Q: The target is an RNA polymerase sigma subunit from Leptospira, or possibly one domain of it: MEVKKEEIRGLIDDCVLGKEFAWKEFIGRFHRLITGTVAHYVPSLEVSDTVQLVYLRLTHNDYQLLRRFKGESPPAFIIYLSEIAKNVSLSQTRVLRKKDYREGIGLDETIEILDERIQPEDQYFVLEEQDEILRQMERLDENSREILLLRLQNYKFKDIAEILGEPLGTVLARAKRAKEKLKKIVQDEIKSQEKEID

The starting design is an 84-residue minibinder: SSEQLMAQFLLNFFIATDAIMDELVKKLKIELGIEVDEDETDEEDEEFLENKEDYDDELADELDAKMNAAKEILWKEYLKKKNQ

Folding the sequences together gives this model.
Amino acid sequence: MEVKKEEIRGLIDDCVLGKEFAWKEFIGRFHRLITGTVAHYVPSLEVSDTVQLVYLRLTHNDYQLLRRFKGESPPAFIIYLSEIAKNVSLSQTRVLRKKDYREGIGLDETIEILDERIQPEDQYFVLEEQDEILRQMERLDENSREILLLRLQNYKFKDIAEILGEPLGTVLARAKRAKEKLKKIVQDEIKSQEKEID
Amino acid sequence: SSEQLMAQFLLNFFIATDAIMDELVKKLKIELGIEVDEDETDEEDEEFLENKEDYDDELADELDAKMNAAKEILWKEYLKKKNQ
């Protein structure tokens, strides 16, 4: 699956407007990412139901989560979406362990429980930290930034290769190259901040 | 500052992943019977990785696990310092 850089904001905007063709394209481009992320956290028997809850969460509350995404790049959105899928998966695991809720809970109640559990403070990278990570990576080229952001979200290199449509060796080489560039950028920023204090 | 803590987390994470990637390259060269040259540049290692046709699934999984473990340790340290 290949994500087109120039169309991500337009696709999100059309999804927020509820356009059926946009949601068909969204699913075609991101379903494997969502399913793969969910599968890391829930048993295989629960994957399909949990993926459905991710889509319900994305549409819930007038598309709040999609409206809150402020980035322009596909790598930033991939990170954001994977965090949503992770949070839904972890919340679903907790709900399933509380069997009393399952016996009395319908679909609408399940959405409300997941919504209450998925708060900005519960995300692995809260929005402020996500912005700082993206700022540190701003001087990287798009390909370098994309691979490092996916690694920070614990995507396996084999999965990154599949997402990007590139051989694993190419992804590994690019990751090594991107790391060297970012290390230098971060080191230079730390030195600059020390000079300002002195 | 919050910005300095995040920058240090990223730096430490990428230093750790650099060491892990260097060990991968070394291991792969040994498996292929290629002499390991400690003076090789990062660019030479990048070319070796890009030109290698197949990767053992177990080796790739080990690489992923080591990098994720390093991230978890460093992220926990970041959160501890942030909450002081």
């Amino acid at each position: 699956m290949e994500v087109k850089k120039e169309e991500i904001r337009g696709l999100i905007d059309d999804c927020v407007l509820g356009k059926e063709f946009a949601w068909k394209e969204f699913i075609g481009r991101f379903h494997r990412l969502i399913t793969g992320t969910v599968a890391h956290y829930v048993p295989s028997l629960e994957v399909s139901d949990t993926v459905q809850l991710v889509y319900l969460r994305l549409t819930h509350n007038d598309y709040q989560l999609l409206r809150r995404f402020k980035g322009e790049s596909p790598p930033a959105f991939i990170i954001y979406l994977s965090e949503i899928a992770k949070n839904v998966s972890l919340s679903q695991t907790r709900v399933l362990r509380k069997k009393d809720y399952r016996e009395g809970i319908g679909l609408d109640e399940t959405i409300e429980i997941l919504d209450e559990r998925i708060q900005p403070e519960d995300q692995y990278f809260v929005l402020e930290e996500q912005d700082e990570i993206l700022r540190q990576m701003e001087r990287l080229d798009e390909n370098s930034r994309e691979i490092l952001l996916l690694r920070l979200q614990n995507y396996k290199f084999k999965d990154i290769a599949e997402i990007l449509g590139e051989p694993l060796g190419t992804v590994l080489a690019r990751a090594k190259r991107a790391k060297e560039k970012l290390k230098k950028i971060v080191q230079d920023e730390i030195k600059s901040q020390e000079k300002e204090i002195d | 500052s919050s910005e300095q803590l995040m920058a240090q987390f990223l730096l430490n994470f990428f230093i750790a992943t650099d060491a892990i990637m260097d060990e991968l390259v070394k291991k792969l060269k040994i498996e292929l019977g290629i002499e390991v040259d400690e003076d090789e540049t990062d660019e030479e290692d990048e070319e070796f990785l890009e030109n290698k046709e197949d990767y053992d699934d177990e080796l790739a999984d080990e690489l992923d696990a080591k990098m994720n473990a390093a991230k978890e340790i460093l992220w926990k340290e970041y959160l501890k310092k942030k909450n002081q």

Where do they meet?

A: The binder's three helices lie against a mostly helical surface, where the target's hydrophobic Leu152, Phe157, Leu168, Leu172 and Leu182 sit among charged residues such as Glu129, Glu132, Lys158 and Lys176. All structures and binding outcomes here are computed predictions, not measurements.

Q: The first variant is D22Q+D61W. Binder Asp22 forms a salt bridge with target Lys176, and Asp61 grazes target Lys156. Which way does predicted affinity move?

A: Sharply downward, with no reliable placement of the binder. Losing the salt bridge may be responsible, or the bulk of tryptophan, but the pair doesn't separate them. The starting design remains the current lead.

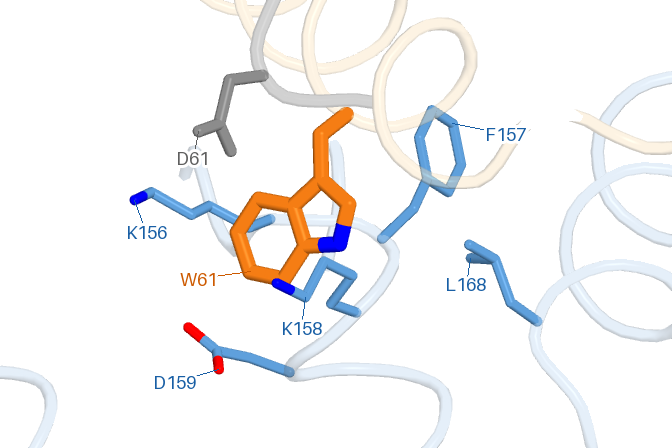
D61W overlaid on the earlier pose near target Lys156, Phe157 and Lys158, with the old side chain gray, the new one orange and target residues blue. Here and below, any dashes link polar atoms that lie close in one sampled model; only those that persist from model to model count as bonds in the text.

Q: In the binder's second helix, Leu49 rests against target Ala173, and Glu50 against target Thr170. Would L49S+E50Q be expected to bind better or worse than the current lead?

A: Worse, and its position on the target becomes uncertain. Small, polar serine probably cannot replace leucine's hydrophobic contact, though the glutamine may also contribute.

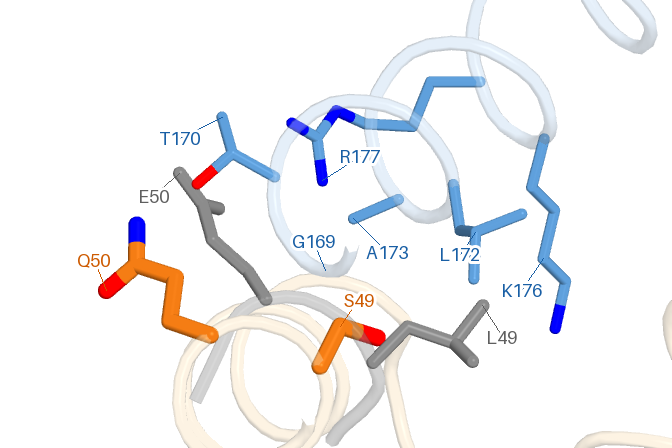
L49S+E50Q beside target Thr170, Leu172 and Ala173.

Q: Ala60, in the binder's third helix, touches target Lys158. Does A60L reduce predicted affinity?

A: No, it raises it, and this becomes the current lead. Leu60 keeps that contact and also reaches target Leu168, suggesting that the longer side chain covers hydrophobic surface that alanine leaves open.

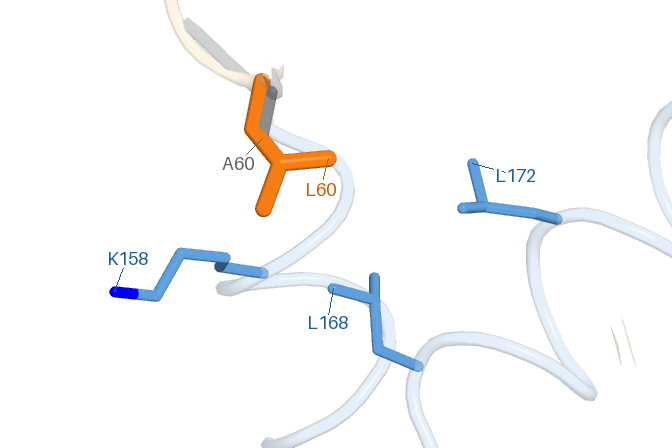
A60L with target Lys158, Leu168 and Leu172.

Q: Binder Phe13, in the first helix, lies against target Leu152, and Leu63, in the third, against target Phe157. Where does F13Y+L63R take the computed affinity?

A: Upward, so both changes carry forward. Tyr13 still meets target Leu152, while Arg63 has no lasting contact. Elsewhere, binder Phe14 gains target Lys183, Met21 reaches target Phe157, and Asp61 forms a salt bridge with target Lys156. The interface may settle more snugly, but neither change can be credited alone.

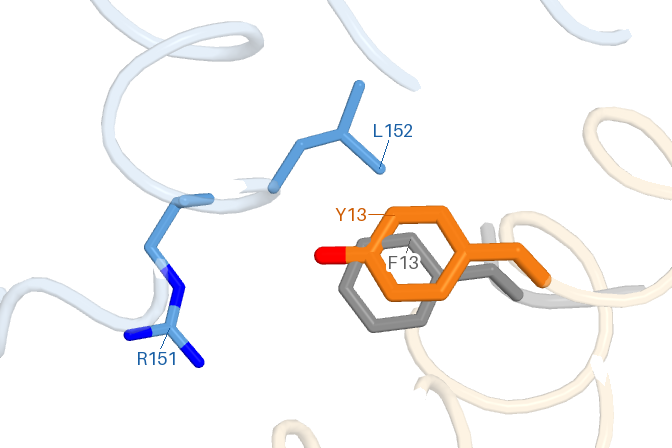
F13Y with target Arg151 and Leu152.

Q: Binder Phe14 sits among target Leu148, Lys179, Leu182 and Lys183, while Glu46 lies along target Lys176 and Arg177. Is F14A+E46A predicted to bind better or worse than the current lead?

A: Far worse, with no dependable pose. Alanine strips away side-chain contacts on both the first and second helices, and either loss could explain it.

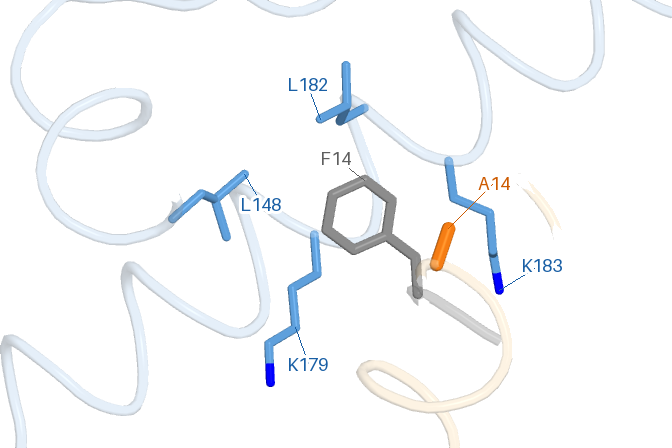
F14A overlaid on the earlier pose, with target Leu148, Lys179, Leu182 and Lys183.

Q: Does F14A alone, removing just the ring from that pocket, reduce predicted affinity?

A: Yes, severely, and again the binder has no clear placement. This change is enough without E46A, whose own effect remains unknown. A methyl group is probably too small for the space between the target's leucines and the hydrocarbon stems of its lysines.

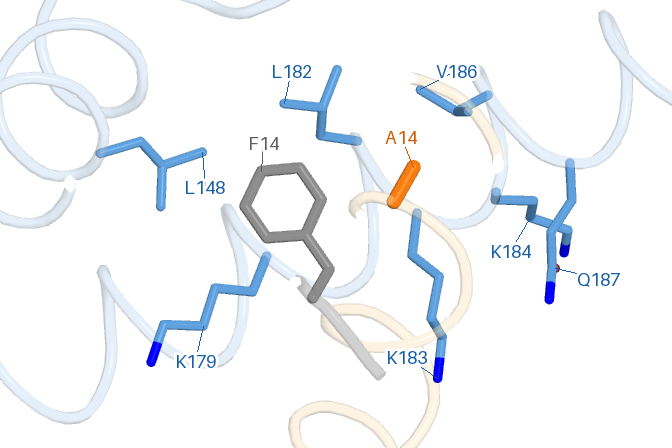
F14A overlaid on the earlier pose, with target residues including Leu148, Leu182 and Val186.

Q: Binder Glu3 sits near target Glu132, a like charge, and Asp45 leans on target Lys176. Which way does modelled affinity move with E3R+D45K?

A: It stays about level, so the current lead stands. Arg3 makes a salt bridge with target Glu132 but approaches the target's positive Arg135, and Lys45 still touches target Lys176. Contacts with target Lys179, Lys158 and Phe157 are lost elsewhere, so gains and losses may cancel.

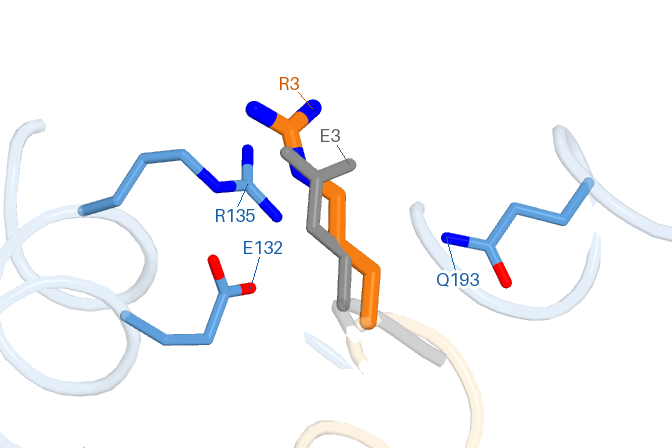
E3R with target Glu132, Arg135 and Gln193.

Q: Binder Leu49 now contacts target Leu172 and Ala173, while Glu72 only brushes target Asn154. Should we expect L49Y+E72N to bind better or worse?

A: Far worse, with no trustworthy pose. Tyrosine may be too bulky to lie against that target helix as leucine does, although E72N cannot be ruled out.

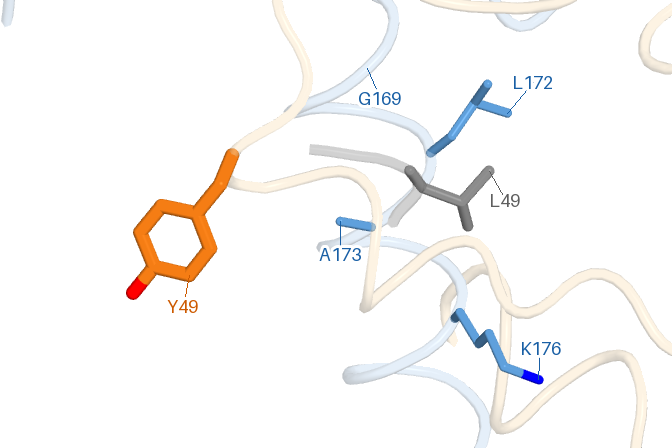
L49Y overlaid on the earlier pose near target Gly169, Leu172 and Ala173.

Q: Does E3R by itself, replacing the negative charge near target Glu132, reduce computed affinity?

A: No, it leaves it about as it is, and the change is not kept. Arg3 forms salt bridges with target Glu132 and Glu189 but also presses against target Arg135. That repulsion may offset the gain, as may binder Phe9 losing target Leu152 and Phe14 losing target Leu148.

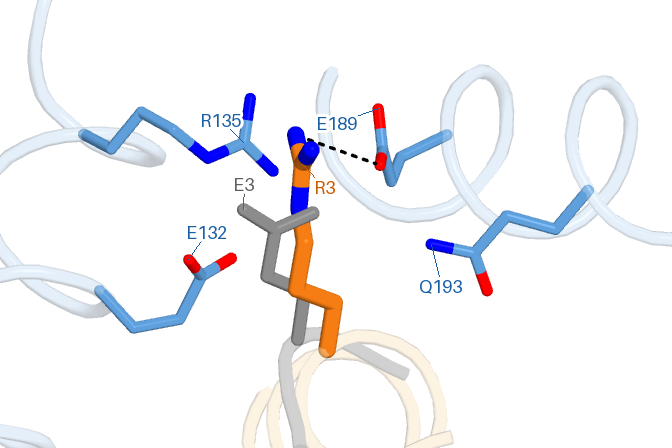
E3R with target Glu132, Arg135 and Glu189.

Q: And D45K by itself, replacing the aspartate against target Lys176? Where does predicted affinity go?

A: Essentially nowhere, and the current lead stays. Lys45 makes no consistent target contact, and the binder adopts a different pose. The contacts don't explain why the result is level.

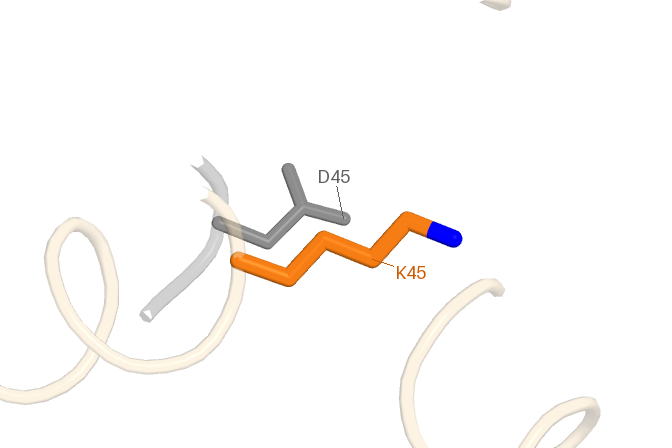
D45K with the old binder overlaid on the new pose and no target residue close enough to draw.

Q: Late in the binder's third helix, Trp75 touches target Phe125 and Glu129, and Tyr78 touches that same glutamate. Would W75Y+Y78N bind better or worse in the predictions?

A: Far worse, and no convincing complex emerges. Both side chains shrink, which likely removes aromatic surface supporting this end of the interface. Their separate shares are unknown.

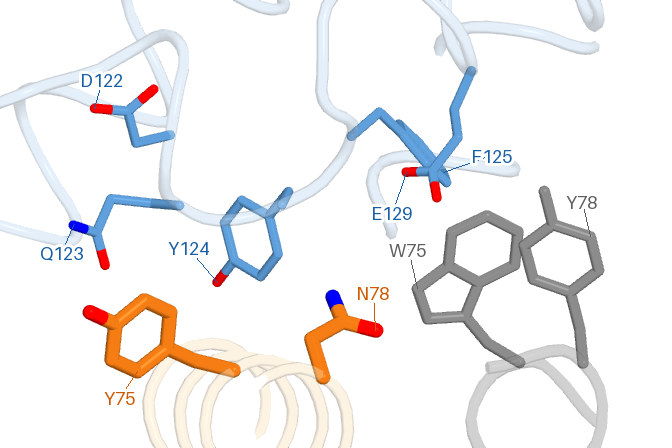
W75Y+Y78N overlaid on the earlier pose near target Tyr124, Phe125 and Glu129.

Q: F14I replaces the binder's ring among target Leu148, Lys179, Leu182 and Lys183. Does it reduce predicted affinity?

A: No, it raises it, and this variant becomes the current lead. Ile14 keeps all those neighbors except Leu148. Binder Leu10 gains target Leu182, Thr17 trades simple contact for a hydrogen bond with target Lys179, and the backbone of Glu3 hydrogen-bonds to target Gln136. Binder Met6 loses target Glu129, and Asp18 its salt bridge with target Lys176. Isoleucine plausibly supplies the hydrophobic bulk that alanine lacks while letting the helix seat better than phenylalanine does.

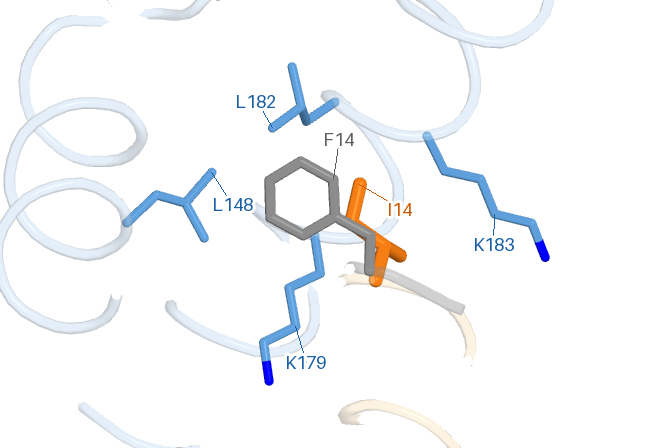
F14I with target Leu148, Lys179, Leu182 and Lys183.

Q: Which way does computed affinity move with L49P, at the binder leucine facing target Leu172 and Ala173?

A: Steeply downward, leaving the pose unresolved. Proline gives up leucine's reach and lacks the backbone hydrogen that a helix uses for bonding, so it probably disturbs both the contact and the second helix.

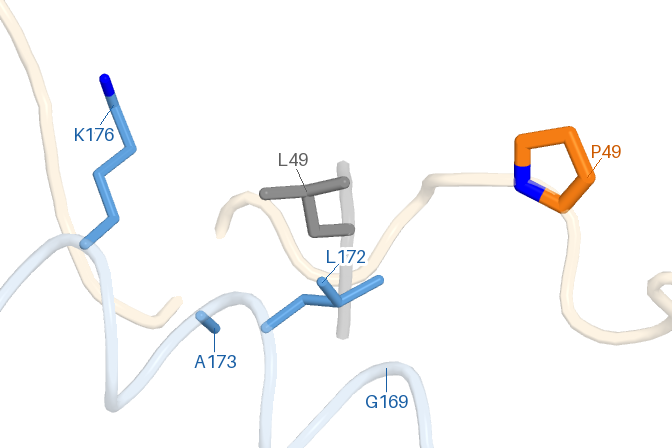
L49P overlaid on the earlier pose near target Leu172, Ala173 and Lys176.

Q: Binder Asp42 makes a salt bridge with target Lys176 but also touches the target's negative Glu180. Is D42W expected to bind better or worse than the current lead?

A: Far worse, with no reliable placement. Any relief from repulsion seems outweighed by losing the salt bridge, by crowding a large ring into a charged patch, or both.

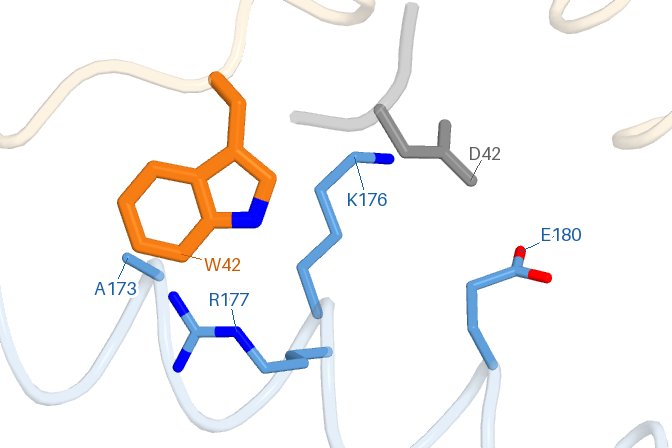
D42W overlaid on the earlier pose near target Lys176, Arg177 and Glu180.

Q: Binder Gln8 just skims target Ile190, and Ile14 nestles against target Lys179, Leu182 and Lys183. Does Q8W+I14W reduce modelled affinity?

A: Yes, greatly, and the binding mode becomes uncertain. Tryptophan may overfill the pocket around binder position 14, which would fit isoleucine's advantage over phenylalanine, but Q8W could share the blame.

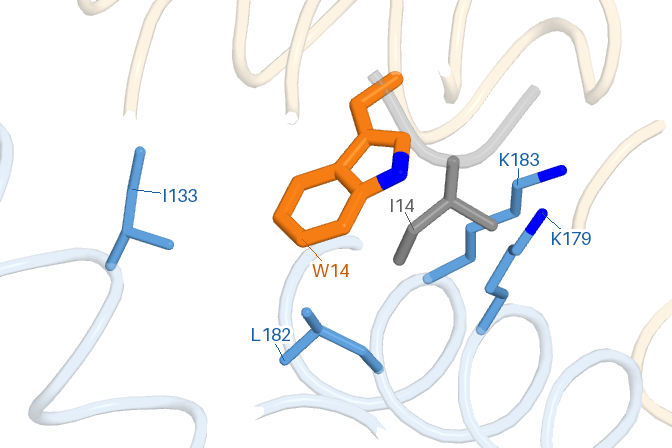
I14W with target Ile133, Lys179, Leu182 and Lys183.

Q: In the current lead, Glu3 lies near target Glu132 and Glu189, with its backbone hydrogen-bonded to target Gln136, and Asp45 touches target Lys176. Which way does predicted affinity move with E3R+D45K on this background?

A: Upward, and both changes are kept. Arg3 retains the backbone bond and lies against target Glu132, Arg135 and Glu189, while Lys45 touches target Lys176 despite their like charges. Binder Asp18 regains its salt bridge with that lysine, Thr17 adds a backbone hydrogen bond to target Lys179, and Glu50 meets target Ala173, though Leu60 loses target Lys158. The same pair is neutral alongside binder Phe14, so Ile14 may position the binder to benefit from it. Neither change is isolated on this background.

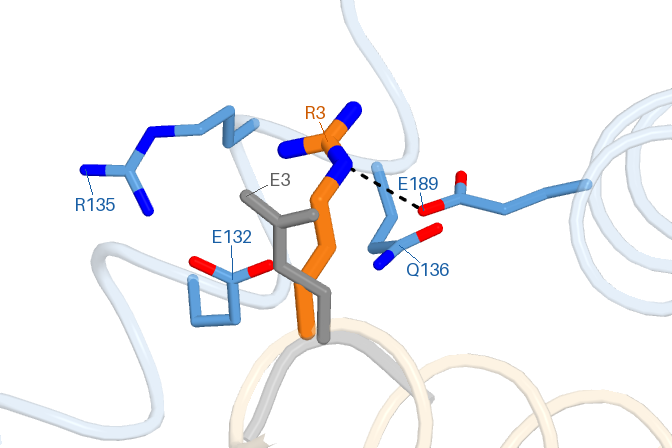
E3R with target Glu132, Arg135, Gln136 and Glu189.

Q: Which design comes out best overall?

A: That one, carrying E3R+F13Y+F14I+D45K+A60L+L63R. It is predicted to bind far better than the start, with a confidently modelled interface. Its sequence is: SSRQLMAQFLLNYIIATDAIMDELVKKLKIELGIEVDEDETDEEKEEFLENKEDYDDELLDERDAKMNAAKEILWKEYLKKKNQ

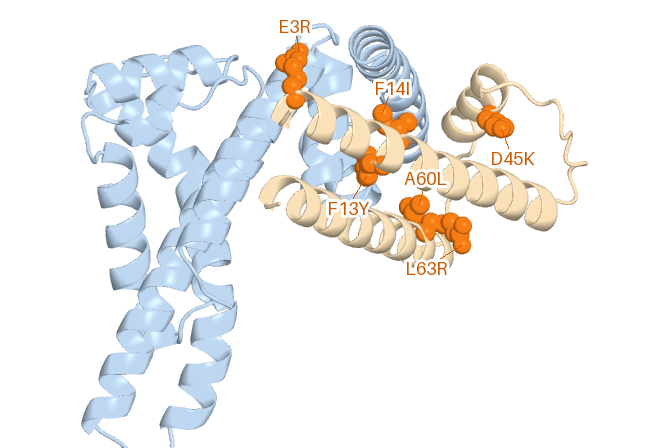
The final complex, with the target pale blue, the binder pale orange and the side chains that differ from the start as orange spheres.

Q: So what does this target want from a binder?

A: The predictions favor hydrophobic side chains of well-matched size on all three helices. At binder position 14, facing target Lys179, Leu182 and Lys183, isoleucine does better than phenylalanine, and alanine does far worse. Leucine is favored over alanine at 60, where it reaches target Leu168. Every variant replacing binder Leu49, beside target Leu172, falls behind, though only proline is tried alone.

They also favor keeping binder Asp42 paired with target Lys176 and, on the weaker evidence of double changes, keeping Asp22 at that same lysine and the aromatic Trp75 and Tyr78 against target Glu129. Binder Tyr13 with Arg63 helps as a pair, while Arg3 with Lys45 helps only once Ile14 is present.

What the predictions discourage is emptying the pocket around binder position 14, putting proline at 49, and adding bulk indiscriminately: every variant that introduces tryptophan, at 42, at 61 alongside D22Q, or at 8 and 14 together, fares far worse.